Nanobody design against a plant proteinase inhibitor

The target is a proteinase inhibitor from Mesangiospermae: MGDECQGKNSWPELVGFDGQTAAARIESENPNVNAIVVQEGFNVTTDYRCDRVWVWVSKAGKVTETPIIG

The starting nanobody, numbered sequentially along its chain, is: QVQLQESGGGLVQAGGSLTLSCAVSGLTSSRNAVGWFRQAPGKEREFVAAIITNPVDTYYTDSVKGRFTISRDNAKNTVFLQMNSLKPEDTAVYYCAAAEYSSGPYSLLARDMAYWGQGTQVTVSS

In silico complex, binder last:
């Protein structure tokens, strides 16, 4: 089974938002994920998970790329 | 009252190893993060590594990946940072920090950490 993750899986509309605001919106729109705010320069795991969304932010705290399940 | 107590800092030669410990007491949420930040003189405090719960996962800054390992002993309420292949640029005060996320998203940003230790000096000589 190619296990597609449940619910909304991509949030291009949140680029430029405050990271905490974006993360809260993501968890509201898909209750199956944890959104985790991380800053440019972090290294994250390379595994794929349906219960996780990385929210990458600049040093100013603004979302720099589309949050996607992974 | 949440308290964080670092230990294990010191002077070490380049290429050497140190283990930092952070004794954590008073956290009430099973959904939390504990991490390490460092600050060299004249620089901003920077993220080094963190471990979160639920799900359990670990995070590292690029410059330490492959050299540093963060781990957690839940029975002892202690978080460890194993630092191998140390370089002079790793010289800094290392701070343990923690946050609880019982009703919100995880954040590994320094400004979102609620609790901080006093810091422990790590000095790497050439």
């Amino acid at each position: 089974m190619g296990d597609e993750c449940q619910g909304k899986n991509s949030w291009p509309e949140l680029v430029g938002f405050d990271g905490q605001t974006a993360a809260a919106r993501i968890e509201s729109e898909n209750p199956n994920v944890n959104a985790i705010v991380v800053q440019e320069g972090f290294n994250v795991t390379t595994d794929y998970r349906c219960d996780r969304v990385w929210v990458w932010v600049s040093k100013a705290g603004k979302v720099t790329e589309t949050p996607i399940i992974g | 009252q949440v308290q964080l107590q670092e230990s294990g800092g010191g002077l070490v030669q380049a290429g050497g190893s140190l283990t930092l410990s952070c004794a954590v007491s008073g956290l009430t949420s099973s959904r939390n993060a504990v991490g390490w930040f460092r600050q060299a003189p004249g620089k901003e405090r920077e993220f080094v590594a963190a471990i979160i719960t639920n799900p359990v996962d670990t995070y590292y800054t690029d410059s330490v990946k492959g050299r540093f390992t963060i781990s957690r002993d839940n029975a002892k309420n202690t978080v460890f940072l194993q630092m191998n292949s140390l370089k002079p640029e790793d010289t800094a005060v290392y701070y343990c920090a923690a946050a609880e996320y019982s009703s919100g998203p995880y954040s590994l940003l320094a400004r979102d950490m609620a609790y901080w230790g006093q810091g422990t000096q790590v000095t790497v000589s050439s």

All structures and binding effects here are computational predictions, not measurements.

The first variant is Y59H+P105L. Binder Tyr59 in CDR2 lies against target Ile36 and Trp54, and Pro105 in CDR3 against the target's helical Ala23 and Ala24. It ranks far worse than the start, with no reliable binding mode. A more polar ring at 59 or lost rigidity at 105 could be responsible.

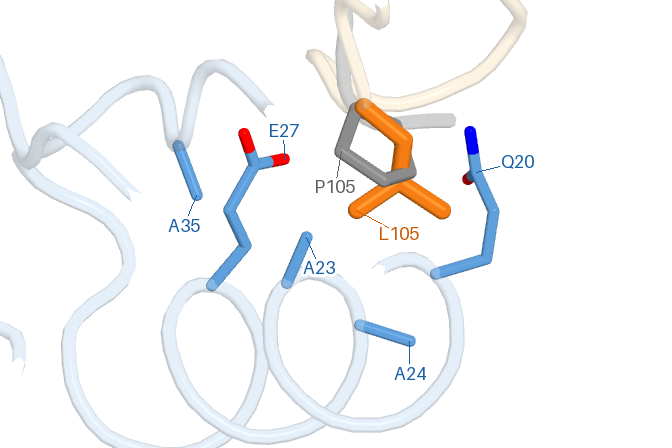
P105L near target Ala23, Ala24 and Glu27, with the old side chain gray, the new one orange and target residues blue. In every panel, a dashed line is a polar contact in that particular model; some don't hold up in repeat predictions, and the text doesn't count them.

Y59F+E100D removes the hydroxyl from Tyr59 and shortens CDR3's Glu100, which has no persistent target contact. This is a predicted gain and becomes the working design. Phe59 keeps target Ile36 and Trp54, and Asp100 stays off the interface, so the contacts do not show which mutation helps.

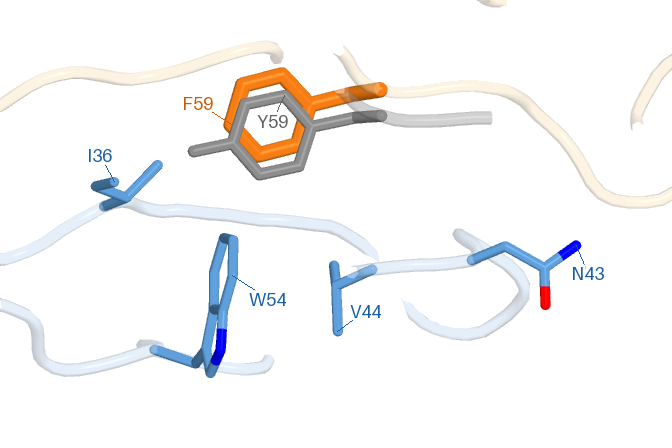
Y59F with target Ile36 and Trp54.

In P55N+L109K, CDR2's Pro55 starts against target Arg49, and CDR3's Leu109 against target Val37, Gln39 and Val57. The pair is predicted to be highly deleterious, and the complex cannot be modelled confidently. A charge between valines is a plausible cause, though losing the proline may also matter.

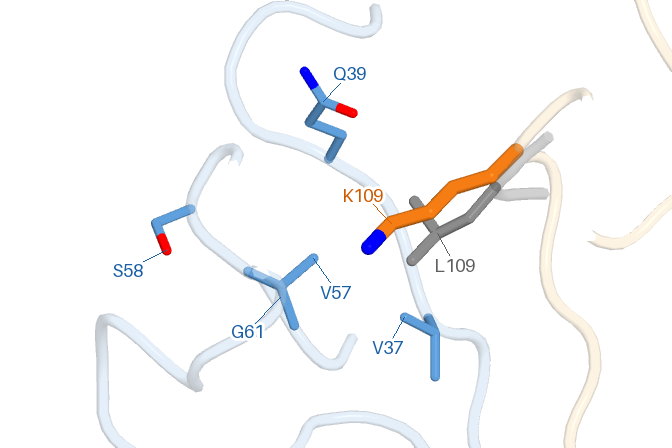
L109K with target Val37, Gln39 and Val57.

F59G deletes the binder ring resting on target Ile36 and Trp54. It ranks better and is carried forward. Gly59 only grazes target Asn43, but binder Ile52 now reaches Ile36, Asp57 reaches Trp54, and Tyr106 reaches target Asn34. Removing the ring apparently lets its neighbours settle closer.

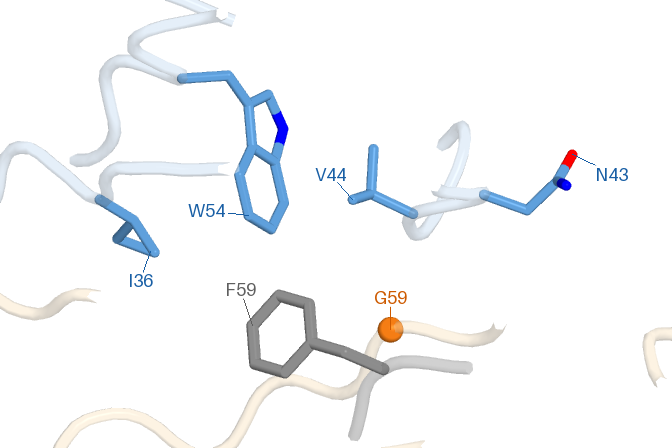
F59G with target Ile36, Asn43 and Trp54.

Y106V alters a CDR3 residue that covers target Asn34 and Ile36 and forms backbone hydrogen bonds with Ala35 and Val37. The result is a predicted loss. Val106 keeps Ile36 and Val37 but gives up Asn34 and Ala35, and binder Asp112 loses its hydrogen bond to target Gln20. Valine seems too short to span this strand, and a new salt bridge from binder Glu44 to target Lys59 does not compensate.

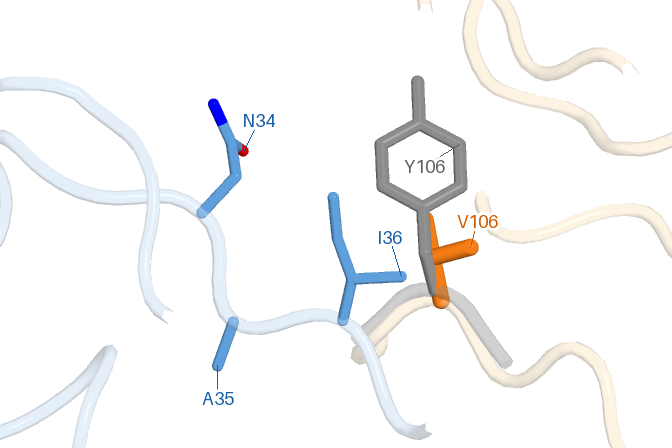
Y106V with target Asn34, Ala35 and Ile36.

I52S replaces the CDR2 side chain now touching target Ile36. It ranks far worse. Ser52 makes no lasting contact, and binder Asp57 ends up near the like-charged target Asp47. With no ring at binder position 59, Ile52 probably supplies essential hydrophobic cover for Ile36.

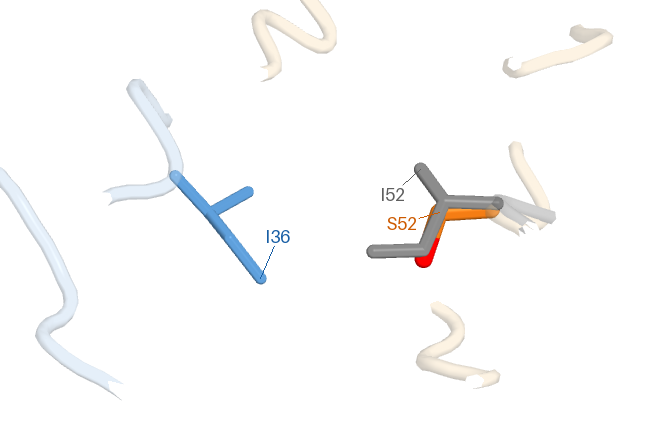
I52S with target Ile36.

G59Y+R111E changes binder Gly59, which brushes target Asn43, and CDR3's Arg111, which hydrogen bonds to the backbone of target Ala60. The combination is predicted to be harmful. Tyr59 regains target Ile36 and Trp54 at the expense of binder Ile52 and Asp57, while Glu111 loses touch with the target. Crowding at 59 fits the earlier glycine result, but the charge reversal may contribute.

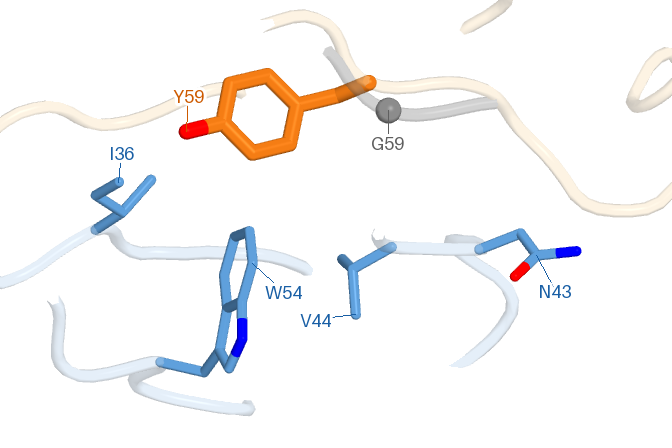
G59Y with target Ile36, Asn43 and Trp54.

L109H+R111L again replaces Arg111, along with Leu109, which sits on target Val37, Val38, Gln39 and Val57. A large predicted loss follows. His109 hydrogen bonds to the backbone of target Ser58 and Lys59 but leaves Val37 and Val38, and Leu111 only skims target Lys59 and Ala60. New polar bonds seem a poor substitute for leucine's packing, although the two mutations cannot be separated.

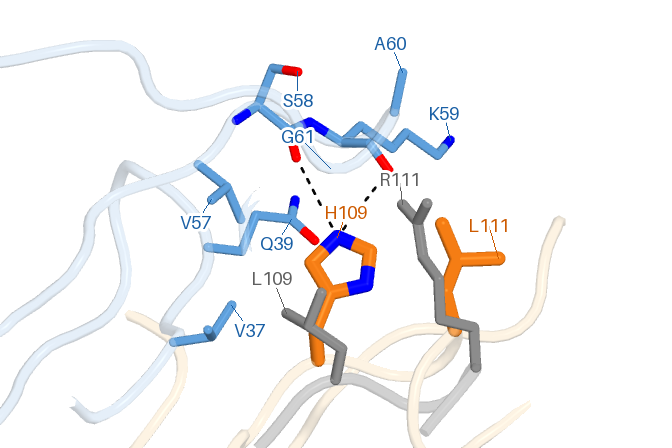
L109H+R111L with target Val37, Gln39, Val57, Ser58, Lys59 and Ala60.

Y106F takes only the hydroxyl from the binder tyrosine lying along target Asn34 to Val37. It ranks worse. Phe106 retains the same packing and backbone bonds, so local contacts do not explain the result. Elsewhere, binder Arg111 loses target Ala60 and binder Asp57 approaches target Asp47, suggesting a subtle shift in the pose.

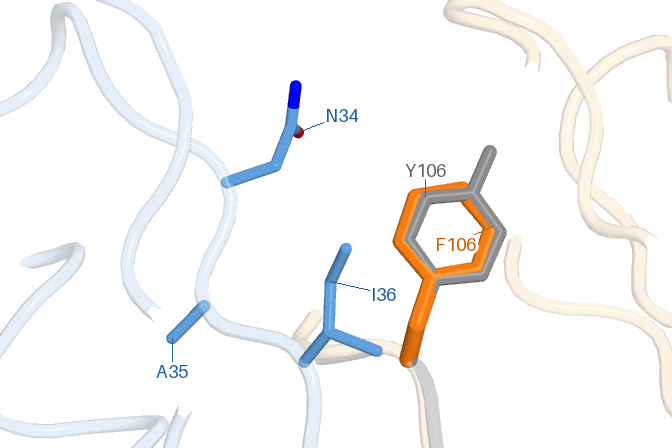
Y106F with target Asn34, Ala35 and Ile36.

L108M concerns a CDR3 residue that bonds backbone to backbone with target Val37 and touches Val38 and Phe42. The mutation is predicted to be beneficial and joins the working design. Met108 keeps Val37 and Val38 but loses Phe42 in this model. Its unbranched, flexible chain may fit more comfortably, since no added contact accounts for the gain.

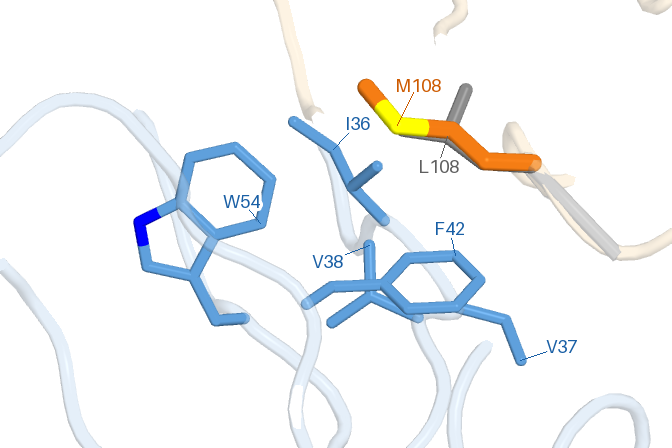
L108M with target Val37, Val38 and Phe42.

M108L+R111E reverts that methionine on target Val37 and Val38, and reverses the charge of Arg111, which is bonded to target Ala60. This variant ranks worse. Leu108 recovers target Phe42, Glu111 has no stable partner, and binder Asp112 leaves target Gln20. Because leucine already ranks below methionine, the cost of Glu111 itself remains uncertain.

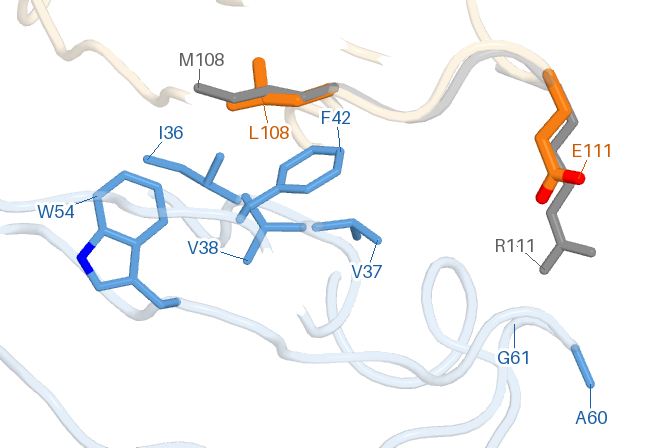
M108L+R111E with target Val37, Val38, Phe42 and Ala60.

V56P changes a CDR2 residue whose backbone hydrogen bonds to target Arg49. It is predicted to be neutral and is not adopted. Pro56 keeps the bond, which suggests the backbone matters more here than the side chain.

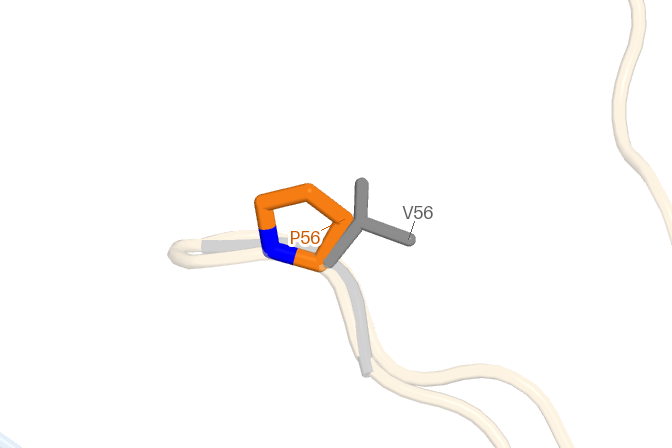
V56P, with no target residue close enough to draw.

Y106F+S107F combines the hydroxyl removal at binder Tyr106 with a ring in place of CDR3's Ser107, which lightly touches target Gln20 and Val37. The predicted loss is large. Phe106 holds its contacts and Phe107 presses against Gln20 and Val37, but binder Pro105 trades target Ala24 for Ala35, Leu109 leaves target Val57, and binder Arg31 loses its salt bridge to target Glu27. Y106F alone costs less, so bulk at 107 probably displaces the loop.

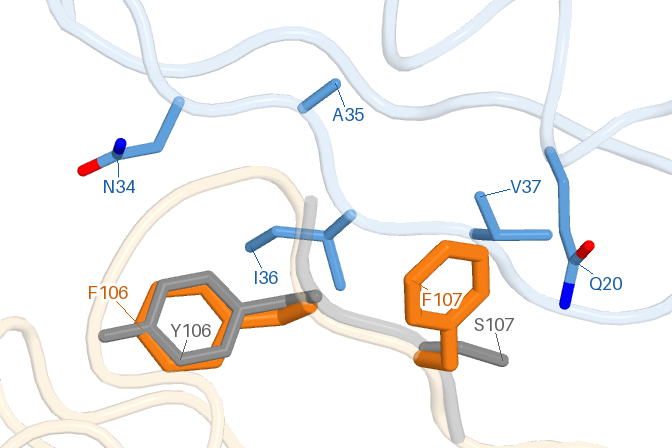
Y106F+S107F with target Gln20, Asn34, Ala35, Ile36 and Val37.

Y106D+S107N puts polar side chains at the same binder positions, Tyr106 along the target strand and Ser107 beside Gln20 and Val37. It ranks far worse and yields no dependable pose. A carboxylate is likely a poor partner for target Ile36, and asparagine may be too large at 107.

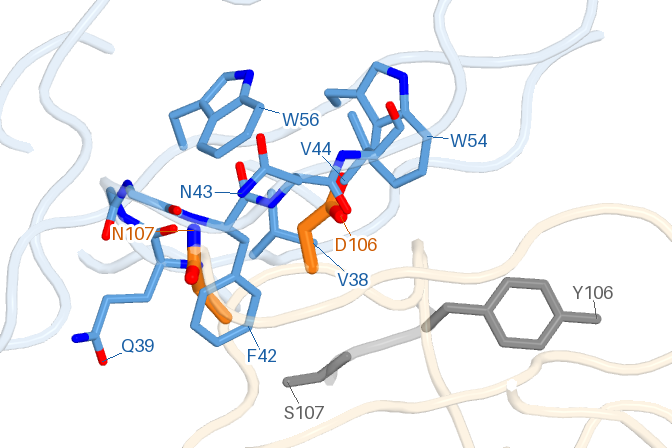
Y106D+S107N laid onto the earlier design's pose, with target residues including Val38, Phe42 and Trp54.

N54R lengthens CDR2's Asn54, which has marginal contact with target Asn34. The mutation is predicted to be harmless, but with no gain it is left out. Arg54 engages Asn34 just as faintly, as expected at the rim of an interface.

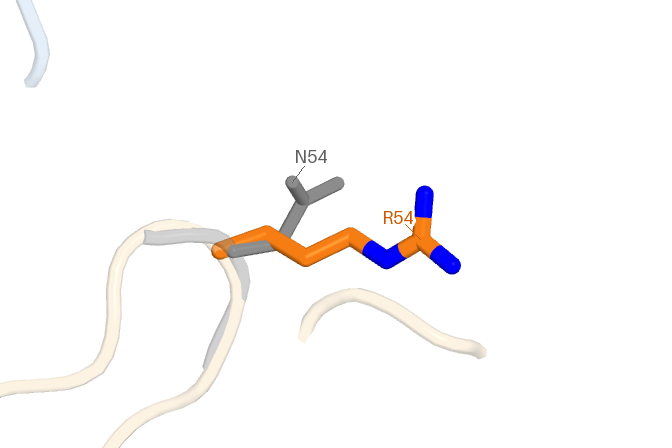
N54R, with no target residue near enough to show.

G104R+M113F alters two CDR3 residues: Gly104, just within reach of target Glu27, and Met113, which has no regular target contact. The pair ranks better and becomes the working design. Arg104 hydrogen bonds to target Gln20 as binder Asp112 releases it, while Phe113 remains off the interface. The gain could come from the new bond or from Phe113 supporting the loop.

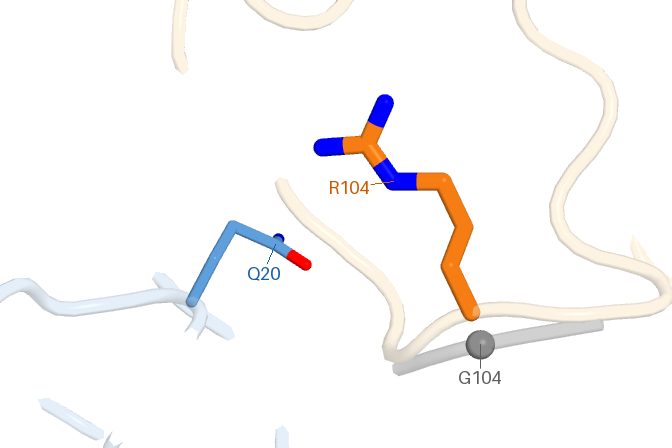
G104R with target Gln20.

S107L enlarges the binder serine next to target Gln20 and Val37. It is predicted to be very harmful, and no credible complex emerges. As a single mutation, it strengthens the inference from the phenylalanine and asparagine variants that this position has little room.

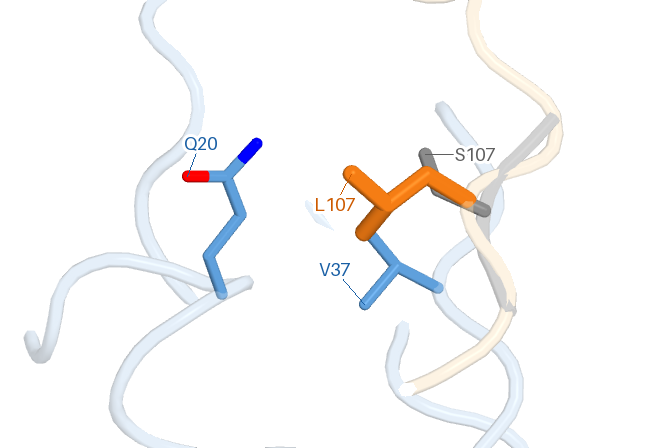
S107L with target Gln20 and Val37.

The best design overall carries Y59G+E100D+G104R+L108M+M113F and ranks far better than the start, with a confidently predicted interface. Its sequence is: QVQLQESGGGLVQAGGSLTLSCAVSGLTSSRNAVGWFRQAPGKEREFVAAIITNPVDTGYTDSVKGRFTISRDNAKNTVFLQMNSLKPEDTAVYYCAAADYSSRPYSMLARDFAYWGQGTQVTVSS

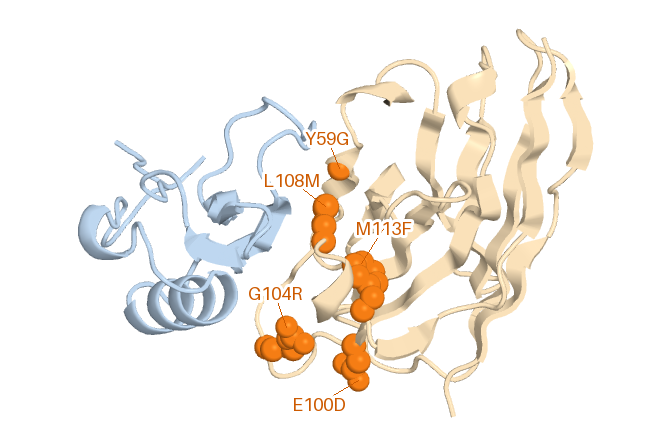
The final complex, with the target pale blue, the binder pale orange and side chains that differ from the start as orange spheres.

The predictions favor a CDR3 that pairs its backbone with the target strand at Ala35 and Val37 and covers the nearby hydrophobic surface. That calls for tyrosine at binder position 106 over target Asn34 and Ile36, a small serine at 107, methionine at 108 against target Val38, and leucine at 109 among target Val37, Val38, Gln39 and Val57. Binder Pro105 rests on the target helix, Arg104 bonds to target Gln20, and Arg111 forms a salt bridge with target Asp18 in the final model, though none of these three is tested alone.

In CDR2, the predictions favor hydrophobic Ile52 on target Ile36 and glycine at 59, leaving room for binder Asp57 to meet target Trp54 and pair with target Arg49 and Arg52. The framework adds Phe47 on target Phe42, and Tyr60, Asp62 and Lys65 around target Asn43. Binder positions 54 and 56 tolerate the substitutions tried. The changes to avoid are bulk at 107, a ring at 59, serine at 52, replacement of Tyr106 and, on evidence from paired mutations only, polar or charged side chains at 109.